Tuning a minibinder, side chain by side chain

The target is NADH dehydrogenase [ubiquinone] 1 alpha subcomplex assembly factor 3 from Cocleimonas.

Target sequence: MKFAEDHNSARYKISAYDNNSVAINGEPYMRSLVLSPMELIADWAPQRYSDLTADHLEAFYRLNAEIIILGTGNTQIFPSADILRRLAEGKIGYEVMDTQAACRTFNILMAEGRNVVAGFFLD

Starting binder sequence: MSFEEEFLEAAKEFAREQGIDVEEVERERDNVTSVEQFAFVLLYRARKNGDEDDLELGELMAEQIEDSDSIYARIARKLLEELEEEQ

Predicted complex (target, then binder):
């Protein structure tokens, strides 16, 4: 008898990643993106981490994040003051890490039933 | 030196100054949260250079971890206390 089978039915899972791509449900994506368990924004405007502004973070709040994960590319990058201020003022927990760690963390939190919203940069 | 290495060395240096368990800092290095890490870095920079924007932002982020018992939250709070006493 299957109990609670449908209580955590995320639509998206990160199936693979490398320095240049993230595969979501087996399909590779080569550009920056925002991902939640139920939504994928494959055309997120900031293509590189250096293009990121505080306004771009609004996607996370629009998707009702319970926790925000920011994957800054091949290495962890210390965010600018404007980014940090927006994250602090948003009053939602966040973590900033390299993108490979962000992918692992997204899957863990998604599997725990959390509405994790992650932004990924790939270089 | 990477950002992570610079953070850890600064955190251990400050812990040493305050008589806080440096071995616990090292042991917990992989469990530090981004808020804890960034709060400390901003406050530590503010101590060195007097930058009021770093202090303001570091204070804001330290509020997010004020109820945490982690070694890194304690270190950030101790650093903030020191900065407030130097006013």
């Amino acid at each position: 008898m299957k109990f609670a089978e449908d209580h955590n039915s995320a639509r998206y899972k990160i199936s693979a990643y490398d320095n240049n791509s993230v595969a979501i449900n087996g399909e590779p994506y080569m550009r920056s993106l925002v991902l939640s368990p139920m939504e994928l924004i494959a055309d997120w405007a900031p293509q590189r981490y250096s293009d990121l502004t505080a306004d771009h973070l609004e996607a996370f709040y629009r998707l009702n994040a319970e926790i925000i994960i920011l994957g800054t590319g091949n290495t962890q990058i210390f965010p600018s003051a404007d980014i940090l201020r927006r994250l602090a003022e948003g009053k939602i927990g966040y973590e900033v890490m390299d993108t490979q760690a962000a992918c692992r963390t997204f899957n863990i939190l998604m599997a725990e039933g959390r509405n994790v919203v992650a932004g990924f940069f790939l270089d | 030196m990477s950002f992570e290495e610079e953070f850890l060395e600064a955190a251990k240096e400050f812990a040493r100054e305050q008589g806080i368990d440096v071995e616990e800092v090292e042991r917990e290095r992989d469990n530090v949260t981004s808020v804890e890490q960034f709060a400390f870095v901003l406050l530590y920079r503010a101590r060195k250079n007097g930058d009021e924007d770093d202090l303001e932002l570091g204070e804001l982020m330290a509020e997010q971890i004020e109820d945490s018992d982690s070694i890194y939250a304690r270190i950030a709070r101790k650093l903030l206390e020191e900065l407030e006493e130097e006013q």

All structures and binding outcomes here are computed predictions, untested by experiment.

Problem: Binder S34, in helix 3, hydrogen-bonds to E95 and the V96 backbone on a target strand. What does S34F do?

Solution: The calculation strongly disfavors it. No reliable binding arrangement emerges, probably because the ring lacks serine's hydroxyl and crowds the strand.

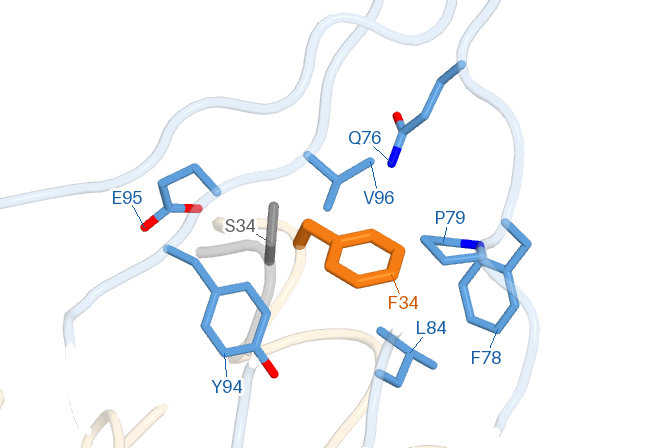
S34F near target Y94, E95 and V96, with the old side chain gray, the new one orange and target residues blue. Here and below, any dashes link polar atoms that lie close in one sampled model; the description keeps to bonds found in a majority of the models.

Problem: Binder F38, also in helix 3, rests against target F78, P79, L84 and V96. How does F38L fare?

Solution: This candidate is less likely to bind, by the model. Leucine keeps F78 and L84 but loses P79 and V96, suggesting that it underfills this nonpolar patch. Binder R45 gains contact with target F78, while binder Q37 loses its hydrogen bond to target Q76.

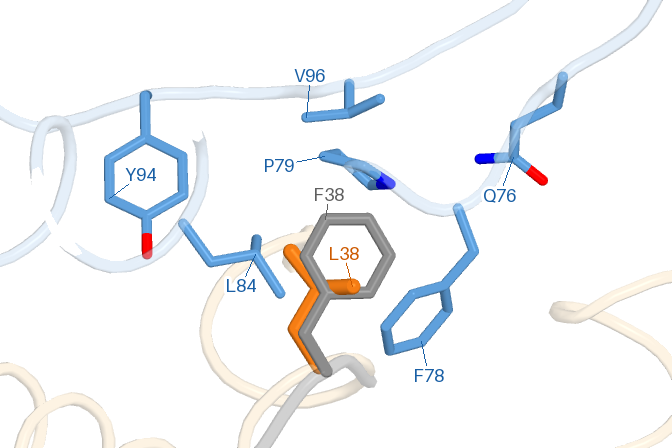
F38L beside target F78, P79, L84 and V96.

Problem: Binder E4, in helix 1, grazes target Q76. What follows from E4T?

Solution: The prediction is essentially unchanged. Threonine hydrogen-bonds to Q76, perhaps merely replacing a bond to water. The starting sequence remains the working design.

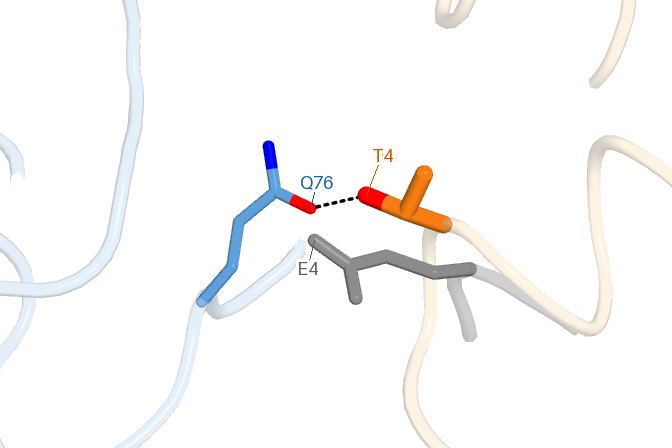
E4T beside target Q76.

Problem: Binder L57, in helix 4, lies against A81, L84 and R85 on a target helix. What happens with L57W?

Solution: Binding becomes far less likely, by the model. No dependable complex is predicted, and tryptophan may be too bulky to fit between the helices.

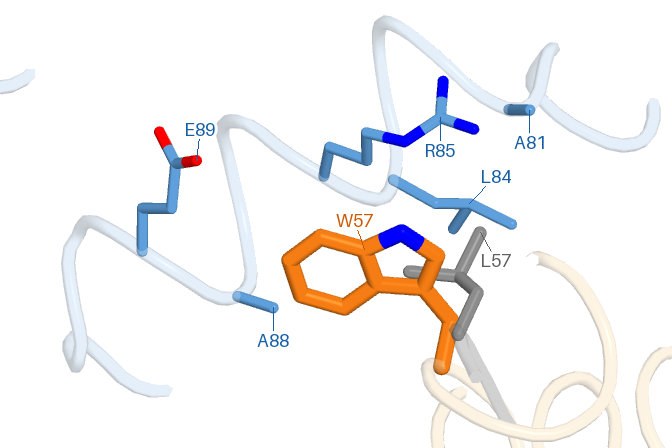
L57W near target A81, L84, R85 and A88.

Problem: What if L57H puts histidine against that same target patch of A81, L84 and R85?

Solution: It too is strongly disfavored by the calculation, and the binder's placement is uncertain. A polar ring presumably substitutes poorly for leucine's branched hydrocarbon.

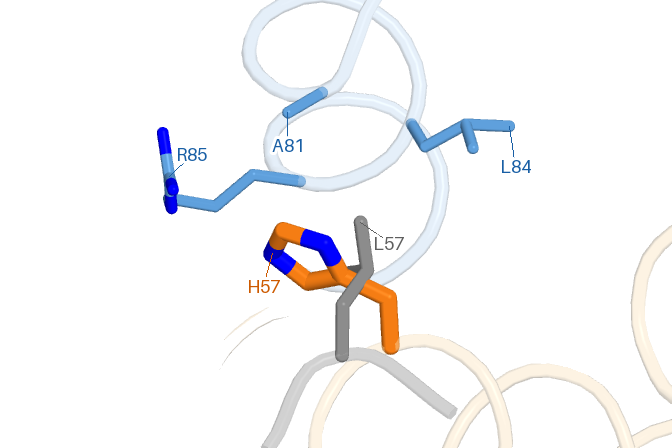
L57H near target A81, L84 and R85.

Problem: Binder E56, in helix 4, only brushes target R85. How does E56D compare?

Solution: The model rates the two about equally, so E56 stays. Aspartate preserves both the negative charge and the glancing contact, which may explain the tie.

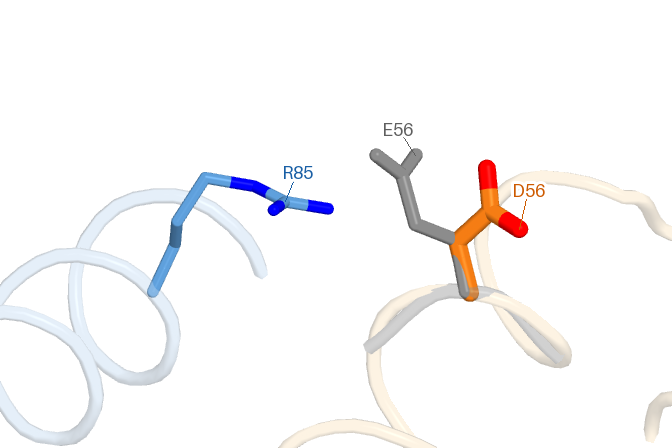
E56D beside target R85.

Problem: Binder T33, in the loop before helix 3, has marginal contact with target E95. What does T33K do?

Solution: The calculation favors it, and K33 enters the working design. Lysine still only grazes E95, though their opposite charges may help. Binder S34 replaces V35 against target Y94, and binder Q64 gains a hydrogen bond to the target's A88 backbone.

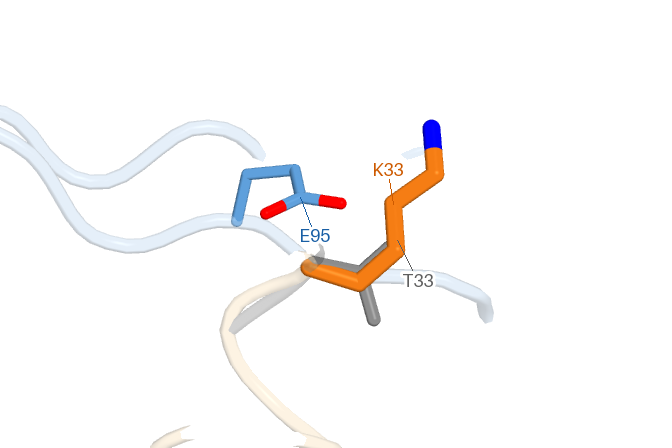
T33K beside target E95.

Problem: Binder L79, in helix 5, makes no lasting contact with the target. What comes of L79A?

Solution: This candidate is more likely to bind, by the model, and becomes the working design. Alanine makes no lasting contact either, so the contacts do not explain the gain.

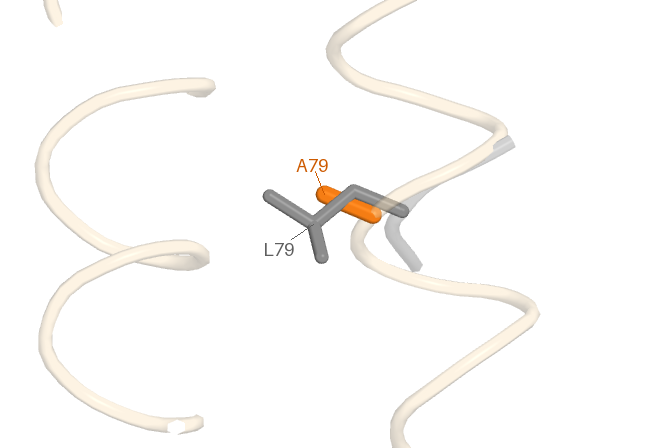
L79A, with no target residue close enough to draw.

Problem: In binder helix 3, L42 presses against target F78 and R45 skims it. How does L42T/R45E fare?

Solution: The pair is disfavored by the calculation. T42 only brushes target F78 and L84, and E45 has no stable contact. Binder V35 regains target Y94, but binder E4 and Q37 lose target Q76. Thinner cover over F78 may matter, though neither change can be singled out.

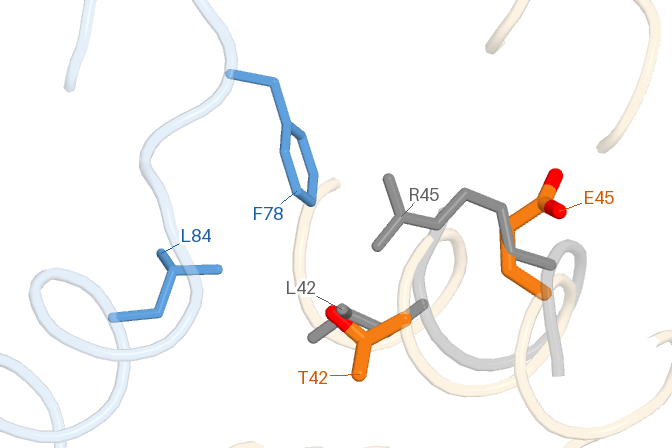
L42T/R45E near target F78 and L84.

Problem: Binder E4 now lies against target Q76 and near the like-charged D98, while binder L57 meets target A81, L84 and R85. What about E4Q/L57Q?

Solution: By the model, binding is far less likely, with no convincing complex. Given the earlier changes at 57, polar glutamine there is the likelier cause, although E4Q is not tested alone.

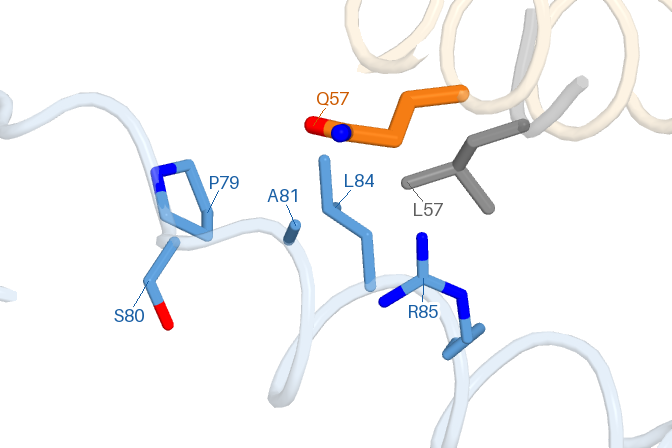
L57Q near target A81, L84 and R85.

Problem: Binder Q37, in helix 3, hydrogen-bonds to target Q76. What is the effect of Q37T?

Solution: The calculation disfavors it. Threonine holds no steady contact with the target, probably because it is too short to reach Q76.

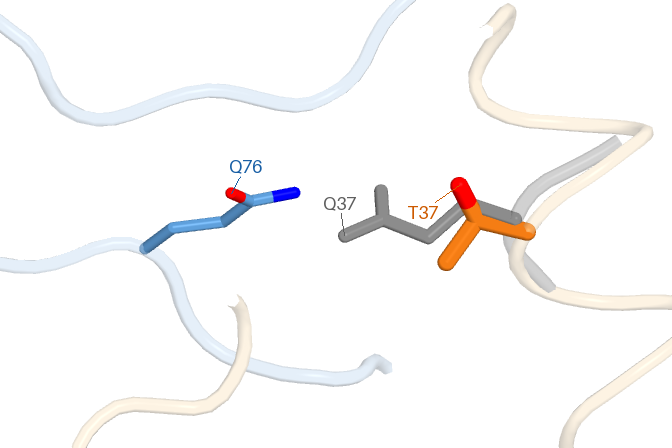
Q37T beside target Q76.

Problem: Binder L57 still touches target A81, L84 and R85. How does L57M compare?

Solution: Methionine makes binding less likely, by the model. It keeps L84 and R85 but loses A81, and the working design's salt bridge from binder E56 to target R85 disappears. Shape seems to matter here alongside hydrophobicity.

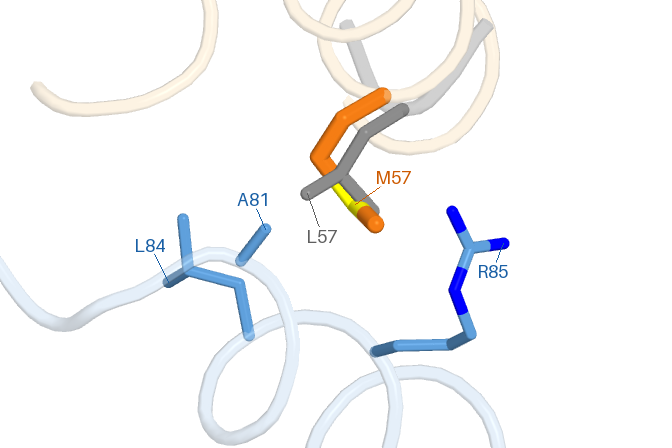
L57M beside target A81, L84 and R85.

Problem: Binder R45 lightly touches target F78. What does R45M do?

Solution: This change is disfavored by the calculation. Methionine has no persistent target contact. Arginine's reach or charge may help, but so faint a contact leaves the reason uncertain.

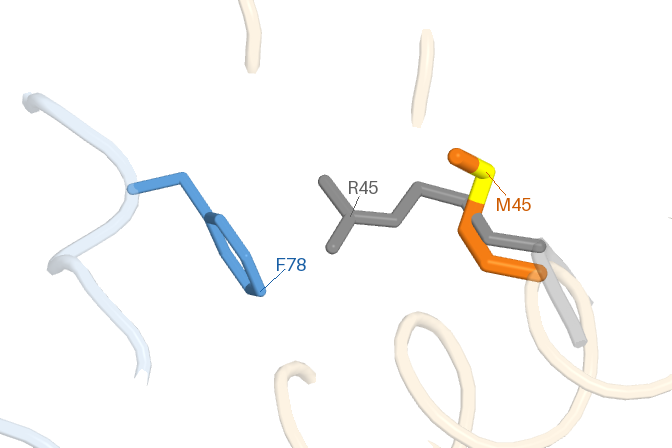
R45M near target F78.

Problem: Binder S34 now rests against target Y94 and E95 and hydrogen-bonds to E95 and the V96 backbone. Further along helix 3, binder V41 touches target F78. What follows from S34I/V41L?

Solution: The calculation heavily disfavors the pair and cannot place the binder reliably. As with S34F, a larger nonpolar side chain at 34 probably disrupts the bonds to the strand, though V41L could also contribute.

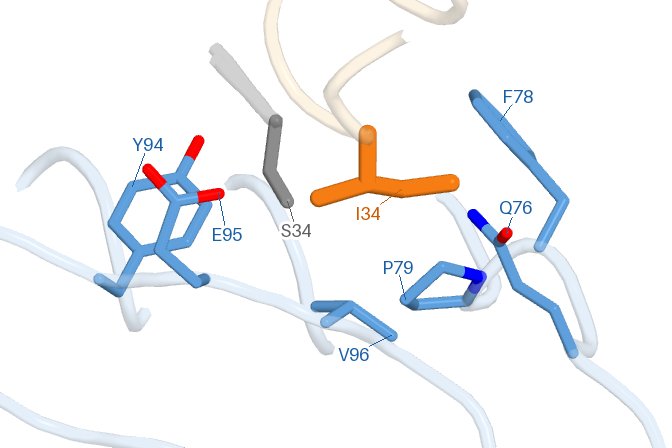
S34I near target Y94, E95 and V96.

Problem: Binder Y72, in helix 5, has no regular partner on the target. What happens with Y72F?

Solution: The calculation shows no real preference, and Y72 stays. Phenylalanine also lacks a partner, suggesting that the hydroxyl matters little to the interface.

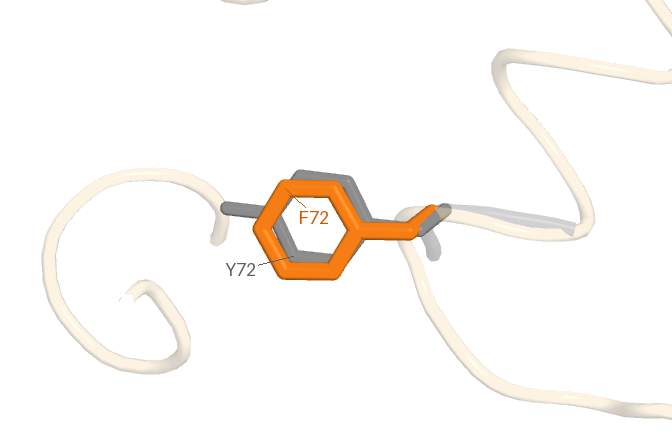
Y72F, with no target residue near enough to show.

Problem: Binder S2, in the opening loop, has no stable target contact, while V41 in helix 3 sits against target F78. How does S2T/V41F fare?

Solution: The pair is favored by the calculation and joins the working design. T2 meets target T75, F41 lies against F78, and binder L42 adds contact with target L84. Pairing aromatic rings plausibly helps, but the credit cannot be divided between the changes.

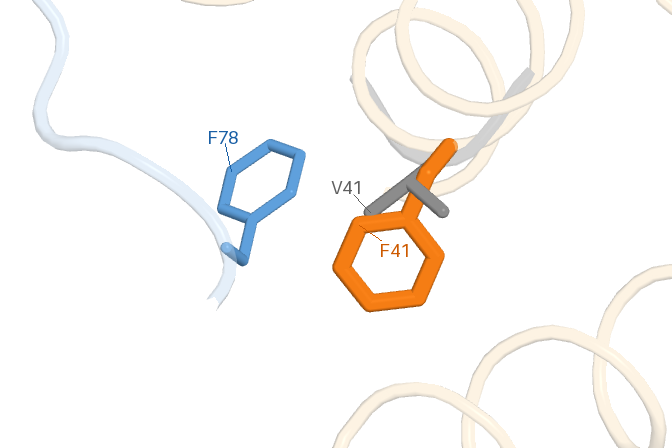
V41F beside target F78.

Problem: Binder F41 now lies against target F78. What does F41W do?

Solution: Binding is about as likely as before, by the model, so F41 stays. Tryptophan also meets F78, while binder T2 loses target T75. The larger ring finds no new partner, which may be why it adds nothing.

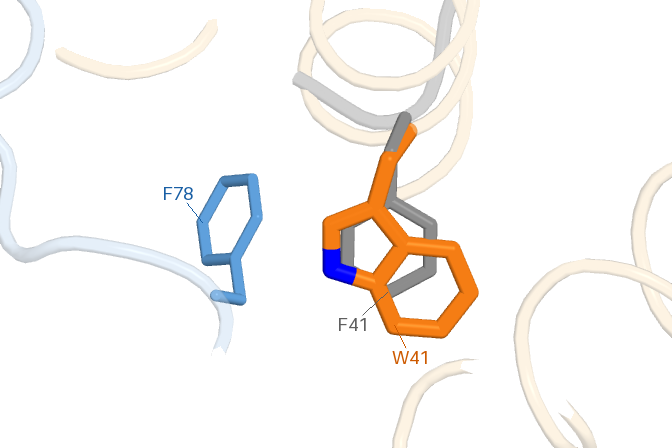
F41W beside target F78.

Problem: Binder F38 now contacts target F78, P79, L84, Y94 and V96, and binder L57 meets target A81, L84 and R85. What comes of F38L/L57K?

Solution: This candidate is much less likely to bind, by the model, and yields no trustworthy complex. F38L alone has a milder effect in the starting design, so lysine probably adds to the damage by putting a positive charge on a largely nonpolar patch beside target R85.

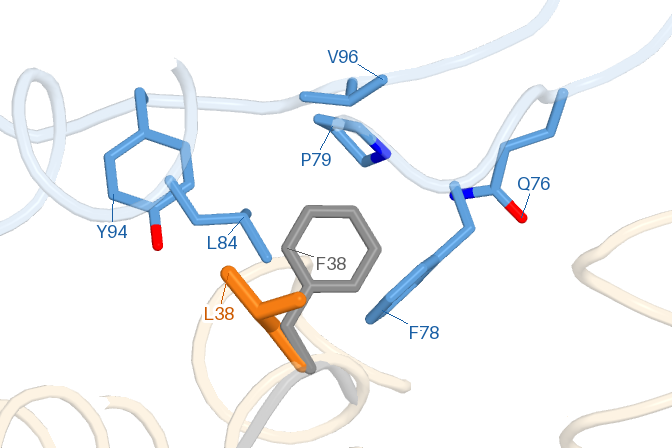
F38L laid onto the earlier design's pose, near target F78, P79, L84, Y94 and V96.

The best design overall carries S2T/T33K/V41F/L79A. The calculation strongly favors it over the start and predicts its interface with confidence.

Final binder sequence: MTFEEEFLEAAKEFAREQGIDVEEVERERDNVKSVEQFAFFLLYRARKNGDEDDLELGELMAEQIEDSDSIYARIARKALEELEEEQ

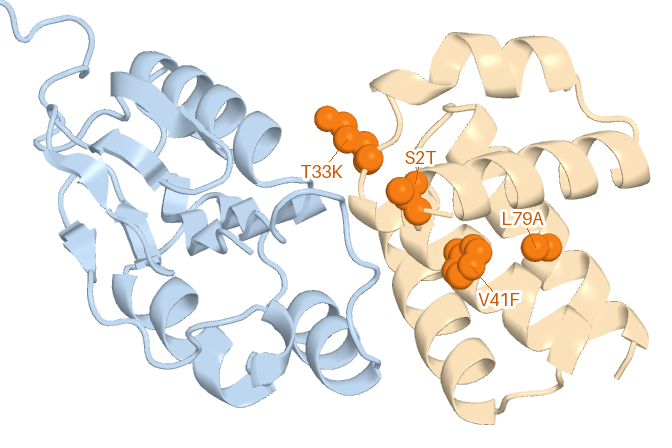
The whole final complex, with the target pale blue, the binder pale orange and the side chains that differ from the start as orange spheres.

The predictions favor a binder that covers the nonpolar surface around target F78 and L84 with closely fitting side chains. On the binder, that means phenylalanine at 38 and leucine at 57, supported by an aromatic ring at 41 and leucine at 42. Around this core, they favor a small serine at 34 to hydrogen-bond to target E95 and V96, and a glutamine at 37 long enough to reach target Q76. Binder K33, R45 and A79 are also preferred, for reasons the contacts leave unclear.

By the same predictions, the changes to avoid most are bulky nonpolar side chains at binder position 34 and oversized, polar or charged ones at 57, where even methionine falls short. Shortening the side chain at 37 or 38 also makes binding less likely, by the model.